# Design review of a nanobody against mercuric reductase

The site on mercuric reductase from Actinomycetes posed a problem of polarity. A helix and a neighbouring strand presented several acidic side chains, two histidines and only modest patches of nonpolar surface. Covering such a face strips water from polar groups, a cost that a binder must repay with interactions of its own.

Target sequence, possibly a single domain of the enzyme: MSTTVKVNGMTCNHCVAHVTEELMELPGVDAVDVTLDPKGTSEVRVTTSAEVSDEALRGAVDEAGNYSVVEIVRS

Starting nanobody: QVQLVETGGGLVQPGGSLRLSCTASGFIIIDHFMYWVRQAPGKGLEWLSGIYRYSGKASYARSVKGRFTISRDNAKNTLYLQMNSLQPDDTAVYFCVKLSYGYGGPYSDDYWGQGTQVTVSS

Here is the predicted structure of the unmutated complex.
Amino acid sequence: MSTTVKVNGMTCNHCVAHVTEELMELPGVDAVDVTLDPKGTSEVRVTTSAEVSDEALRGAVDEAGNYSVVEIVRS
Amino acid sequence: QVQLVETGGGLVQPGGSLRLSCTASGFIIIDHFMYWVRQAPGKGLEWLSGIYRYSGKASYARSVKGRFTISRDNAKNTLYLQMNSLQPDDTAVYFCVKLSYGYGGPYSDDYWGQGTQVTVSS
Repeated sequence: MSTTVKVNGMTCNHCVAHVTEELMELPGVDAVDVTLDPKGTSEVRVTTSAEVSDEALRGAVDEAGNYSVVEIVRS
Repeated sequence: QVQLVETGGGLVQPGGSLRLSCTASGFIIIDHFMYWVRQAPGKGLEWLSGIYRYSGKASYARSVKGRFTISRDNAKNTLYLQMNSLQPDDTAVYFCVKLSYGYGGPYSDDYWGQGTQVTVSS
């Protein structure tokens, strides 16, 4: 299963590391791959073995810092 | 005190492979999120790969996924980056970084190694 979380406000590699860490703590998350766009919307691709709710995804990003989840795209 | 030392860089031909090592002191690497970034000549820092504490779940940038593999050896307190199918565009200084959540500091207070040069040229 693959879910893309689109995030504004990630400006640096530390931001990527922190968001990645918080998402990987969620049950059912196997991998987190980030395409960083420091001046726009970054794409965080979350690979799961079980369904992870929108609320859990938003919560993990909120724990990482002052970022905005602007869209969650499931596939 | 926290120290990270990268080794394993060098000159390699296109299509070749290198394994970078990052030996940590002052902390235990399995307890922390560790990551690699690189800086090509005249360019900004580029996220490459990270490894989650304990479980070893891995993250990769799209540009290196499938070619690079992050790993660690707990007994040696060492982080690795195996780099395969290297191309001239991979030429950069590669840095090992420990994620940190310091008080009062911005996220940029992470601990960095000195970097190791990788040059891909025929």

All structures and binding outcomes here were computed rather than measured. Numbering is sequential along each chain and follows no antibody scheme. Edits were always in the binder, and the parent sequence means the best design at that point.

In the starting model, binder F33, Y35, W47 and L99 surrounded target A17 on the helix. Binder R53 formed salt bridges with target E21 and E25, while binder S59, Y60 and K65 held the target strand at V32 and D33.

Mutant 1. Y to S at position 52, computed against the starting design, was positive for binding. This CDR2 tyrosine had lain against target E21, M24 and E25 and hydrogen-bonded to E25, whereas serine kept only the M24 contact. The ring may have crowded the helix more than its contacts justified. S52 was carried forward.

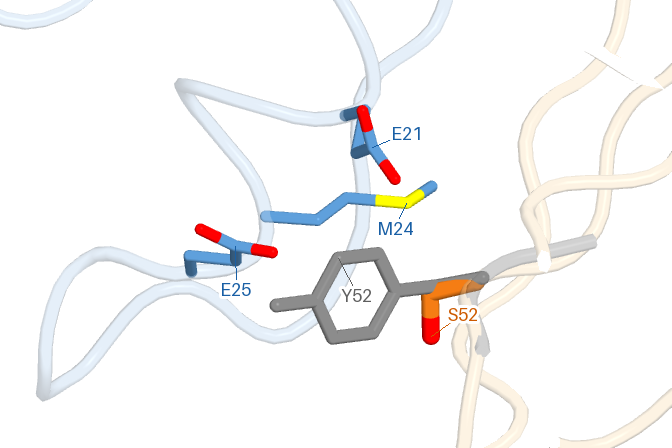
Y to S at position 52 beside target E21, M24 and E25, with the old side chain gray, the new one orange and target residues blue. Throughout, dashed lines are the polar contacts of just the one model drawn; a bond that most other predictions lack is treated as absent in the text.

Mutant 2. With F to Y at position 33, R to N at 53, S to R at 59 and S to R at 108, predicted engagement was far worse than for the parent sequence. No reliable pose emerged. Neutral asparagine could not reproduce the salt bridges from binder R53 to target E21 and E25, but any of the edits could have contributed.

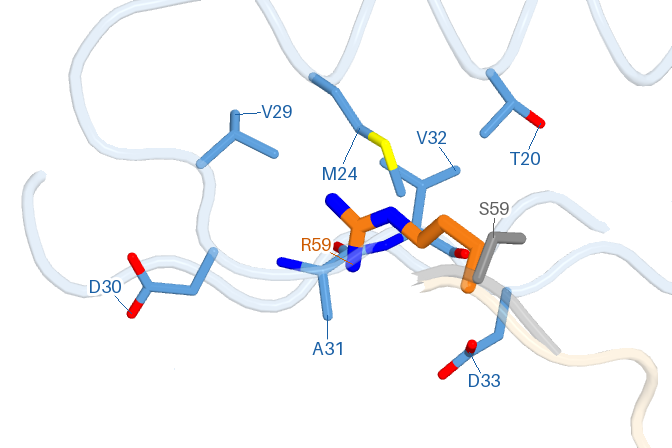
S to R at position 59, laid onto the parent pose, near target T20, M24, V32 and D33.

Mutant 3. For F to Y at position 33, S to G at 52, R to T at 53 and L to I at 99, modelled binding suffered severely, and the binder could not be placed with confidence. Binder F33, R53 and L99 had all touched target E21, so the set may have disturbed too much around that glutamate.

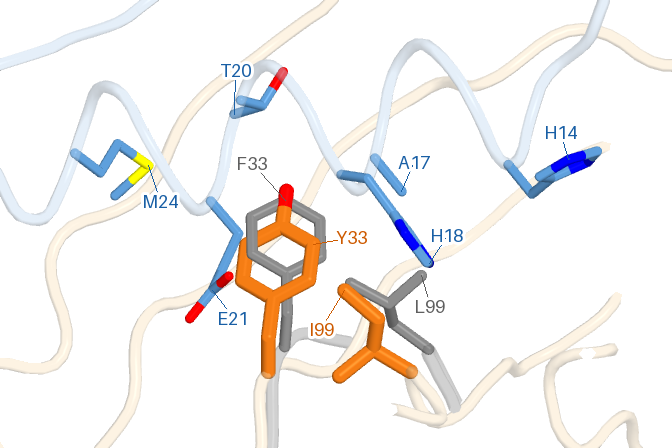
F to Y at position 33 and L to I at 99, with target H14, A17, T20 and E21.

Mutant 4. F to Y at position 33 was tried alone, and binding dropped, per the model. The CDR1 ring still covered target A17, T20 and E21, and now reached M24 and hydrogen-bonded to T20. However, binder W47 left target A17, and binder S59 lost its bond to the target V32 backbone. Accommodating the hydroxyl apparently cost more elsewhere than it gained locally.

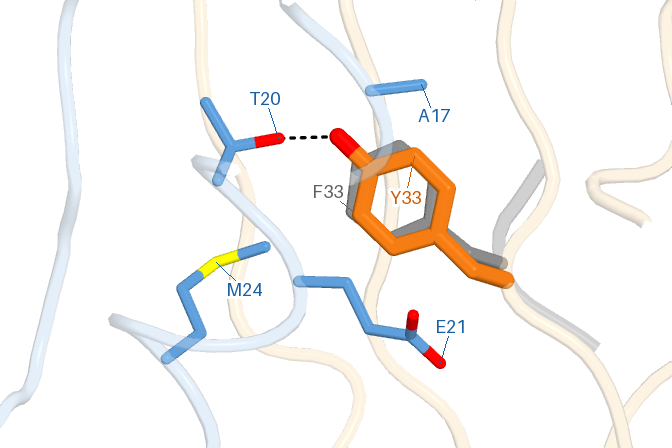
F to Y at position 33, with target A17, T20, E21 and M24.

Mutant 5. The predicted affinity for S to I at position 52 came out behind the parent sequence. Isoleucine touched target M24 as serine had, but binder Y60 and K65 lost their hold on target D33. Together with the original tyrosine, this suggested that bulk fitted poorly here, even when nonpolar and next to a methionine.

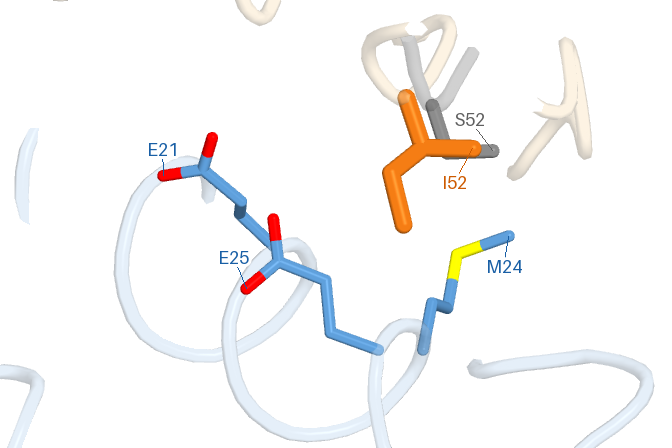
S to I at position 52, with target E21, M24 and E25.

Mutant 6. Y to K at position 35, A to M at 58, S to Y at 100 and D to N at 110 were computed as strongly negative for binding, leaving no trustworthy pose. Possible costs included putting a charge where binder Y35 had covered target A17, and neutralising binder D110, a hydrogen-bond partner of target H14.

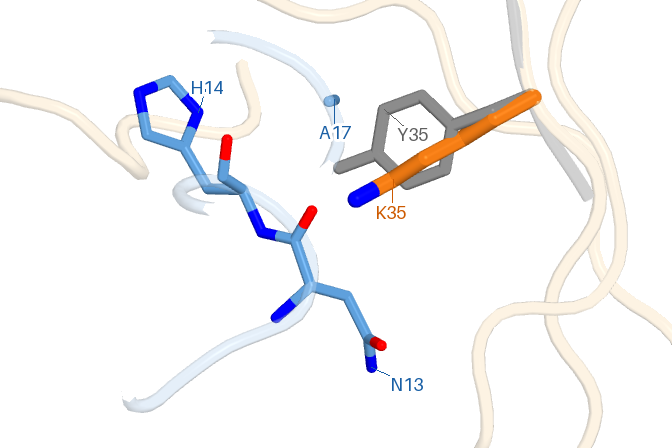
Y to K at position 35, laid onto the parent pose, near target N13, H14 and A17.

Mutant 7. With G to Y at position 102 and P to S at 106, the target was engaged worse in the model than by the parent sequence. Neither CDR3 position had made a lasting contact, and the new serine only grazed target H14. Binder L99 replaced Y101 against target H18. These small shifts did not explain the decline.

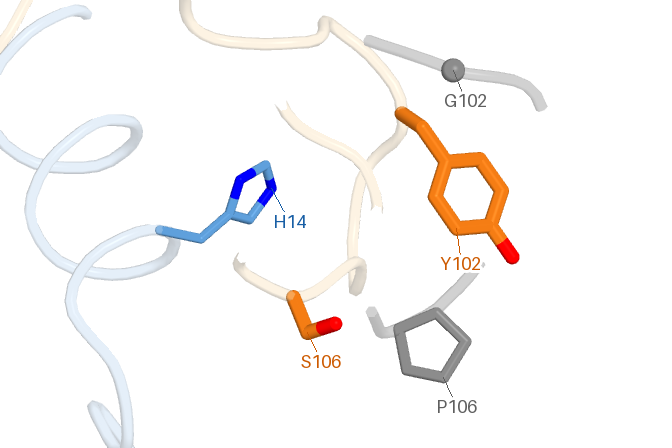
P to S at position 106 and G to Y at 102, with target H14 and the old binder laid onto the new pose.

Mutant 8. In the case of S to R at position 59 alone, predicted binding suffered greatly, and no dependable pose was found. This CDR2 serine had hydrogen-bonded to the target V32 backbone. Arginine might seem suited to an acidic target, but it probably lacked room against the strand. This edit could by itself have accounted for mutant 2.

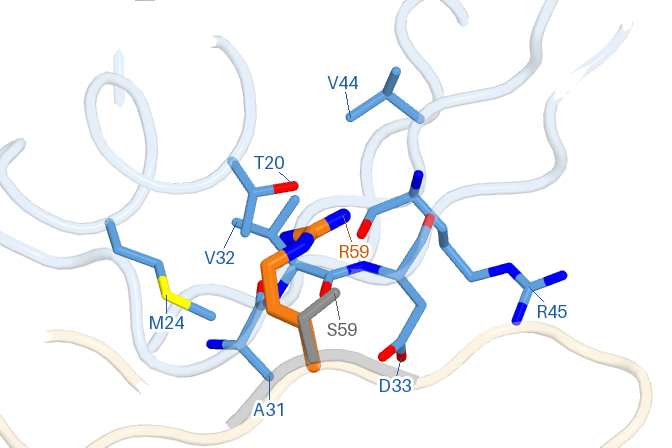
S to R at position 59, laid onto the parent pose, near target T20, V32, D33 and R45.

Mutant 9. P to S at position 106 and Y to D at 107 were tried, and modelled binding rose. The tyrosine had made no consistent contact, but aspartate sat against target C12 and hydrogen-bonded to the backbone of N13 and H14. Carboxylates suit the start of a helix, where backbone NH groups lack partners. The backbones of binder G102 and G104 also gained bonds to target H18 and H14, respectively. Binder S106 only brushed the target, though it may have reshaped the loop. Neither edit was tested alone, and both were kept.

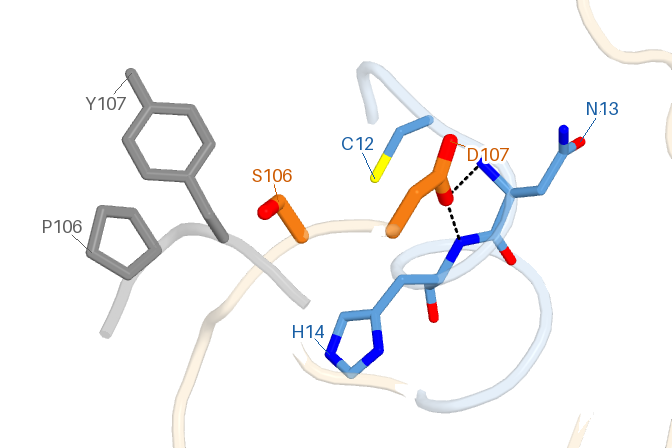
Y to D at position 107 and P to S at 106, with target C12, N13 and H14 and the old binder laid onto the new pose.

Mutant 10. With H to D at position 32, Y to R at 54, Y to H at 101 and S to P at 106, expected affinity fell behind the new parent sequence. Only the proline made a steady contact, against target C12, and binder G104 lost its bond to target H14. Proline may have constrained the loop, but its effect was not isolated.

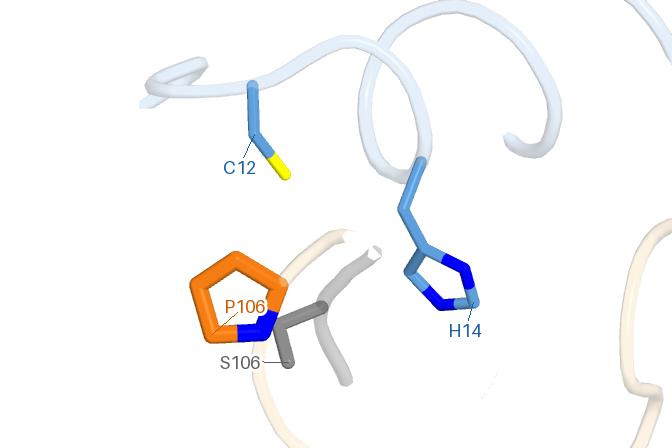
S to P at position 106, with target C12 and H14.

Mutant 11. Y to W at position 103 and S to A at 106 were computed as flat for binding and were not adopted. Tryptophan gave up the tyrosine's contacts with target G65 and N66, while alanine skimmed target C12 and H14 as serine had. Neither those tyrosine contacts nor the serine hydroxyl seemed essential.

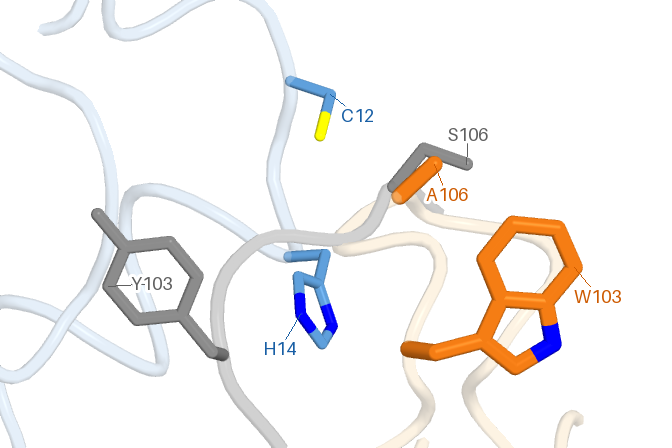
Y to W at position 103 and S to A at 106, with target C12 and H14 and the old binder laid onto the new pose.

Mutant 12. With D to M at position 107 and D to Y at 110 in place, predicted engagement was much worse, and the pose became uncertain. Both aspartates had hydrogen-bonded at the start of the target helix, around N13 and H14. Larger, uncharged replacements plausibly removed that anchor, although their shares of the loss were unknown.

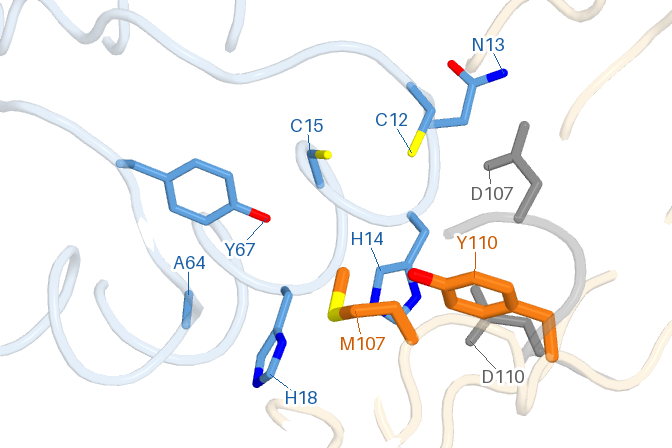
D to M at position 107 and D to Y at 110, laid onto the parent pose, near target C12, N13, H14 and Y67.

Mutant 13. For Y to H at position 101, modelled binding was essentially unaffected, and the parent sequence stayed. The tyrosine had only brushed target E21, and histidine found no regular partner. The decline in mutant 10 therefore probably involved its other edits.

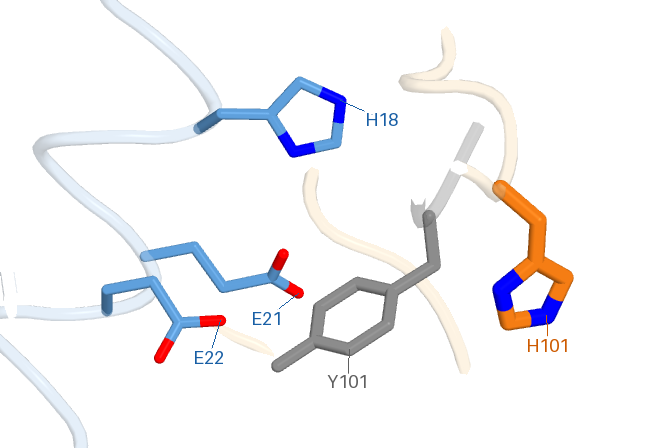
Y to H at position 101, with target H18, E21 and E22.

Mutant 14. F to I at position 33, Y to R at 101, Y to R at 103 and G to A at 104 were tried, and predicted binding dropped. Isoleucine kept target E21 but lost A17 and T20, and alanine lacked the glycine's backbone bonds to target H14 and A64. Neither arginine formed a salt bridge, and binder S59 and Y60 lost their bonds to the strand. The losses were too scattered to assign to one edit.

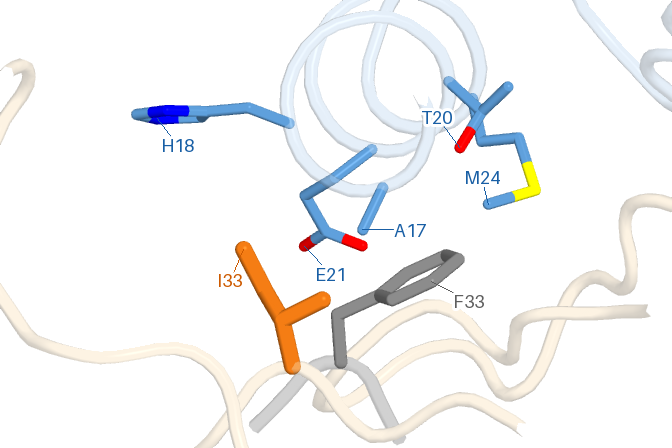
F to I at position 33, with target A17, T20 and E21.

Mutant 15. With S to R at position 52, Y to H at 101, Y to K at 103 and S to P at 106, computed affinity came out far behind the parent sequence. Arginine beside target M24 would have conflicted with the apparent preference for a small residue at binder position 52, but without a credible pose this remained conjecture.

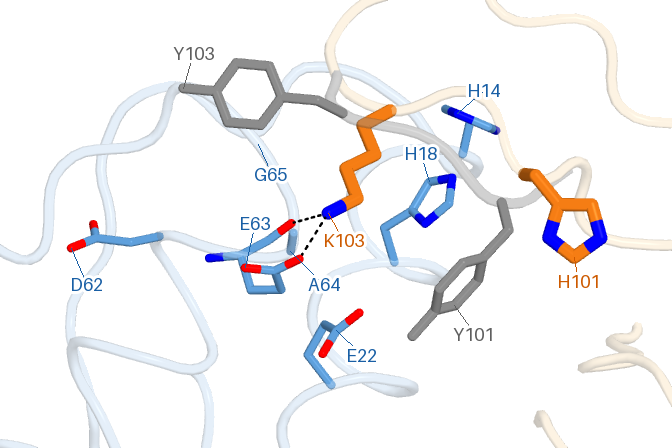
Y to K at position 103 and Y to H at 101, with target H18, E22, E63 and A64.

Mutant 16. A to T at position 58, G to Y at 102, Y to K at 103 and S to Y at 108 were computed as positive for binding. Where tyrosine had touched target G65 and N66, lysine lay along target H18 and A64, formed salt bridges with E22 and E63, and bonded to the E63 backbone. Its flexible stem and charged tip appeared well matched to this acidic patch. The backbone of binder Y102 bonded to target H14 and H18, and that of binder S100 to target H18, although binder G104 lost its bond to target H14. Binder T58 made only glancing contacts and Y108 no persistent ones. All four edits were carried forward, with their contributions unresolved.

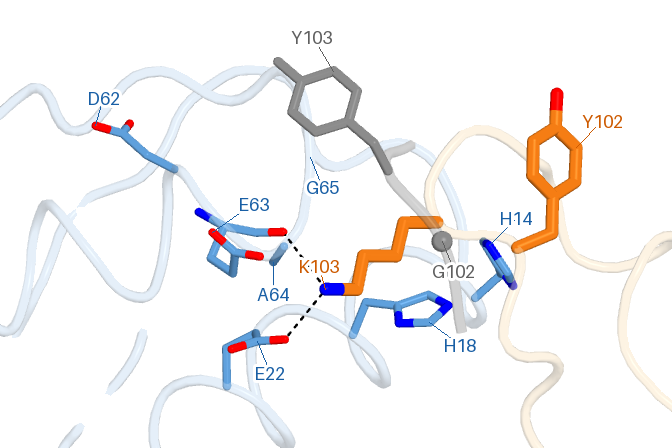
Y to K at position 103 and G to Y at 102, with target H14, H18, E22, E63 and A64.

Mutant 17. With F to N at position 33, S to A at 52, K to R at 57 and S to G at 59, modelled engagement was far worse than for the updated parent sequence. Alanine and arginine largely preserved the earlier contacts. Asparagine, however, lost target A17 and T20, and glycine lacked the hydroxyl that had bonded to target V32. A new backbone bond from binder Y60 to target V32 apparently did not compensate.

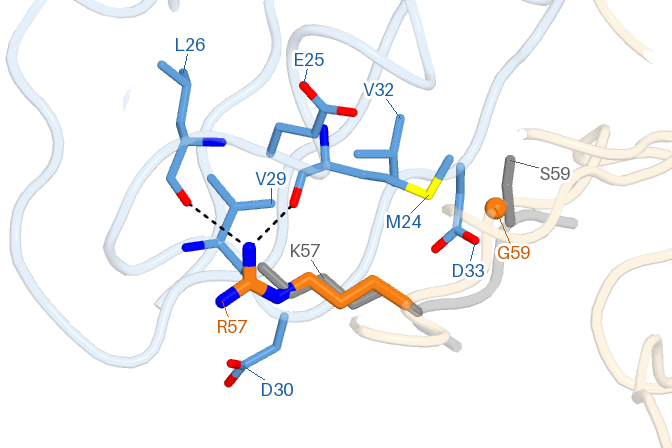
K to R at position 57 and S to G at 59, with target M24, V29, V32 and D33.

Mutant 18. For Y to N at position 35 and K to T at 103, predicted binding suffered heavily, with no convincing pose. The pair removed both a ring that had covered target A17 and the charge that had paired with target E22 and E63. Either loss could have mattered.

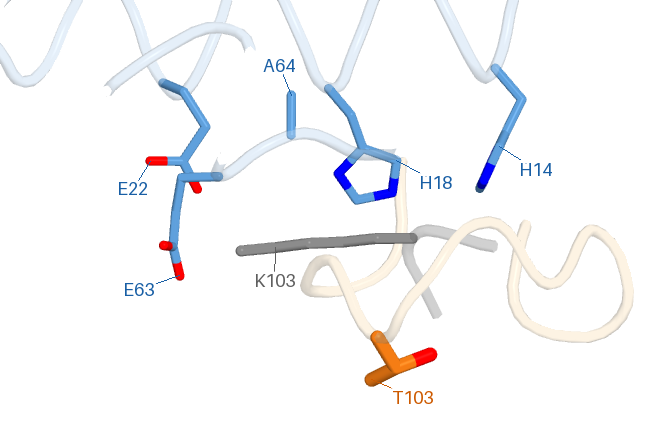
K to T at position 103, laid onto the parent pose, near target H18, E22, E63 and A64.

Mutant 19. Y to D at position 35 and D to G at 110 were tried, and binding dropped steeply, per the model. The pose was unresolved. Aspartate would have brought charge to the nonpolar contact with target A17, while glycine removed a side chain that had held target H14.

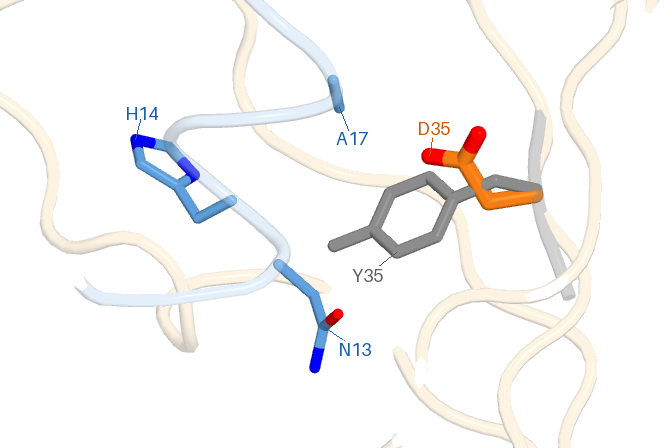
Y to D at position 35, laid onto the parent pose, near target N13, H14 and A17.

The best design overall was mutant 16, predicted to bind far better than the start, with moderate confidence in its interface. It differed from the start by S52, T58, Y102, K103, S106, D107 and Y108.

Final nanobody: QVQLVETGGGLVQPGGSLRLSCTASGFIIIDHFMYWVRQAPGKGLEWLSGISRYSGKTSYARSVKGRFTISRDNAKNTLYLQMNSLQPDDTAVYFCVKLSYYKGGSDYDDYWGQGTQVTVSS

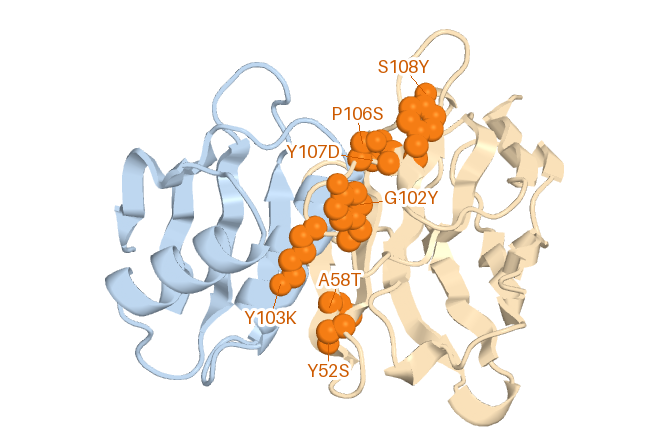
The whole final complex, with the target pale blue, the binder pale orange and side chains that differ from the start as orange spheres.

The predictions favored a nonpolar centre, with binder F33, Y35, W47 and L99 around target A17, bordered by precisely placed charges. Acidic binder D107 and D110 met the start of the target helix. Among the basic residues, binder R53 paired with target E21 and E25, binder K103 with target E22 and E63, and binder R62 and K65 with target E43 and D33, respectively. Binder K57 and S59 bonded to the target backbone, while the CDR3 backbone engaged both target histidines. Several of these roles rested on modelled contacts or combined edits alone.

Single edits gave the clearest guidance: the predictions favored a small serine at binder positions 52 and 59, preferred phenylalanine to tyrosine at 33, and tolerated histidine at 101. Less directly, they argued against replacing binder Y35, R53 or D110, since every mutant that did so fared far worse. Above all, they disfavored bulk at 52 or 59, even when it brought positive charge to this acidic surface.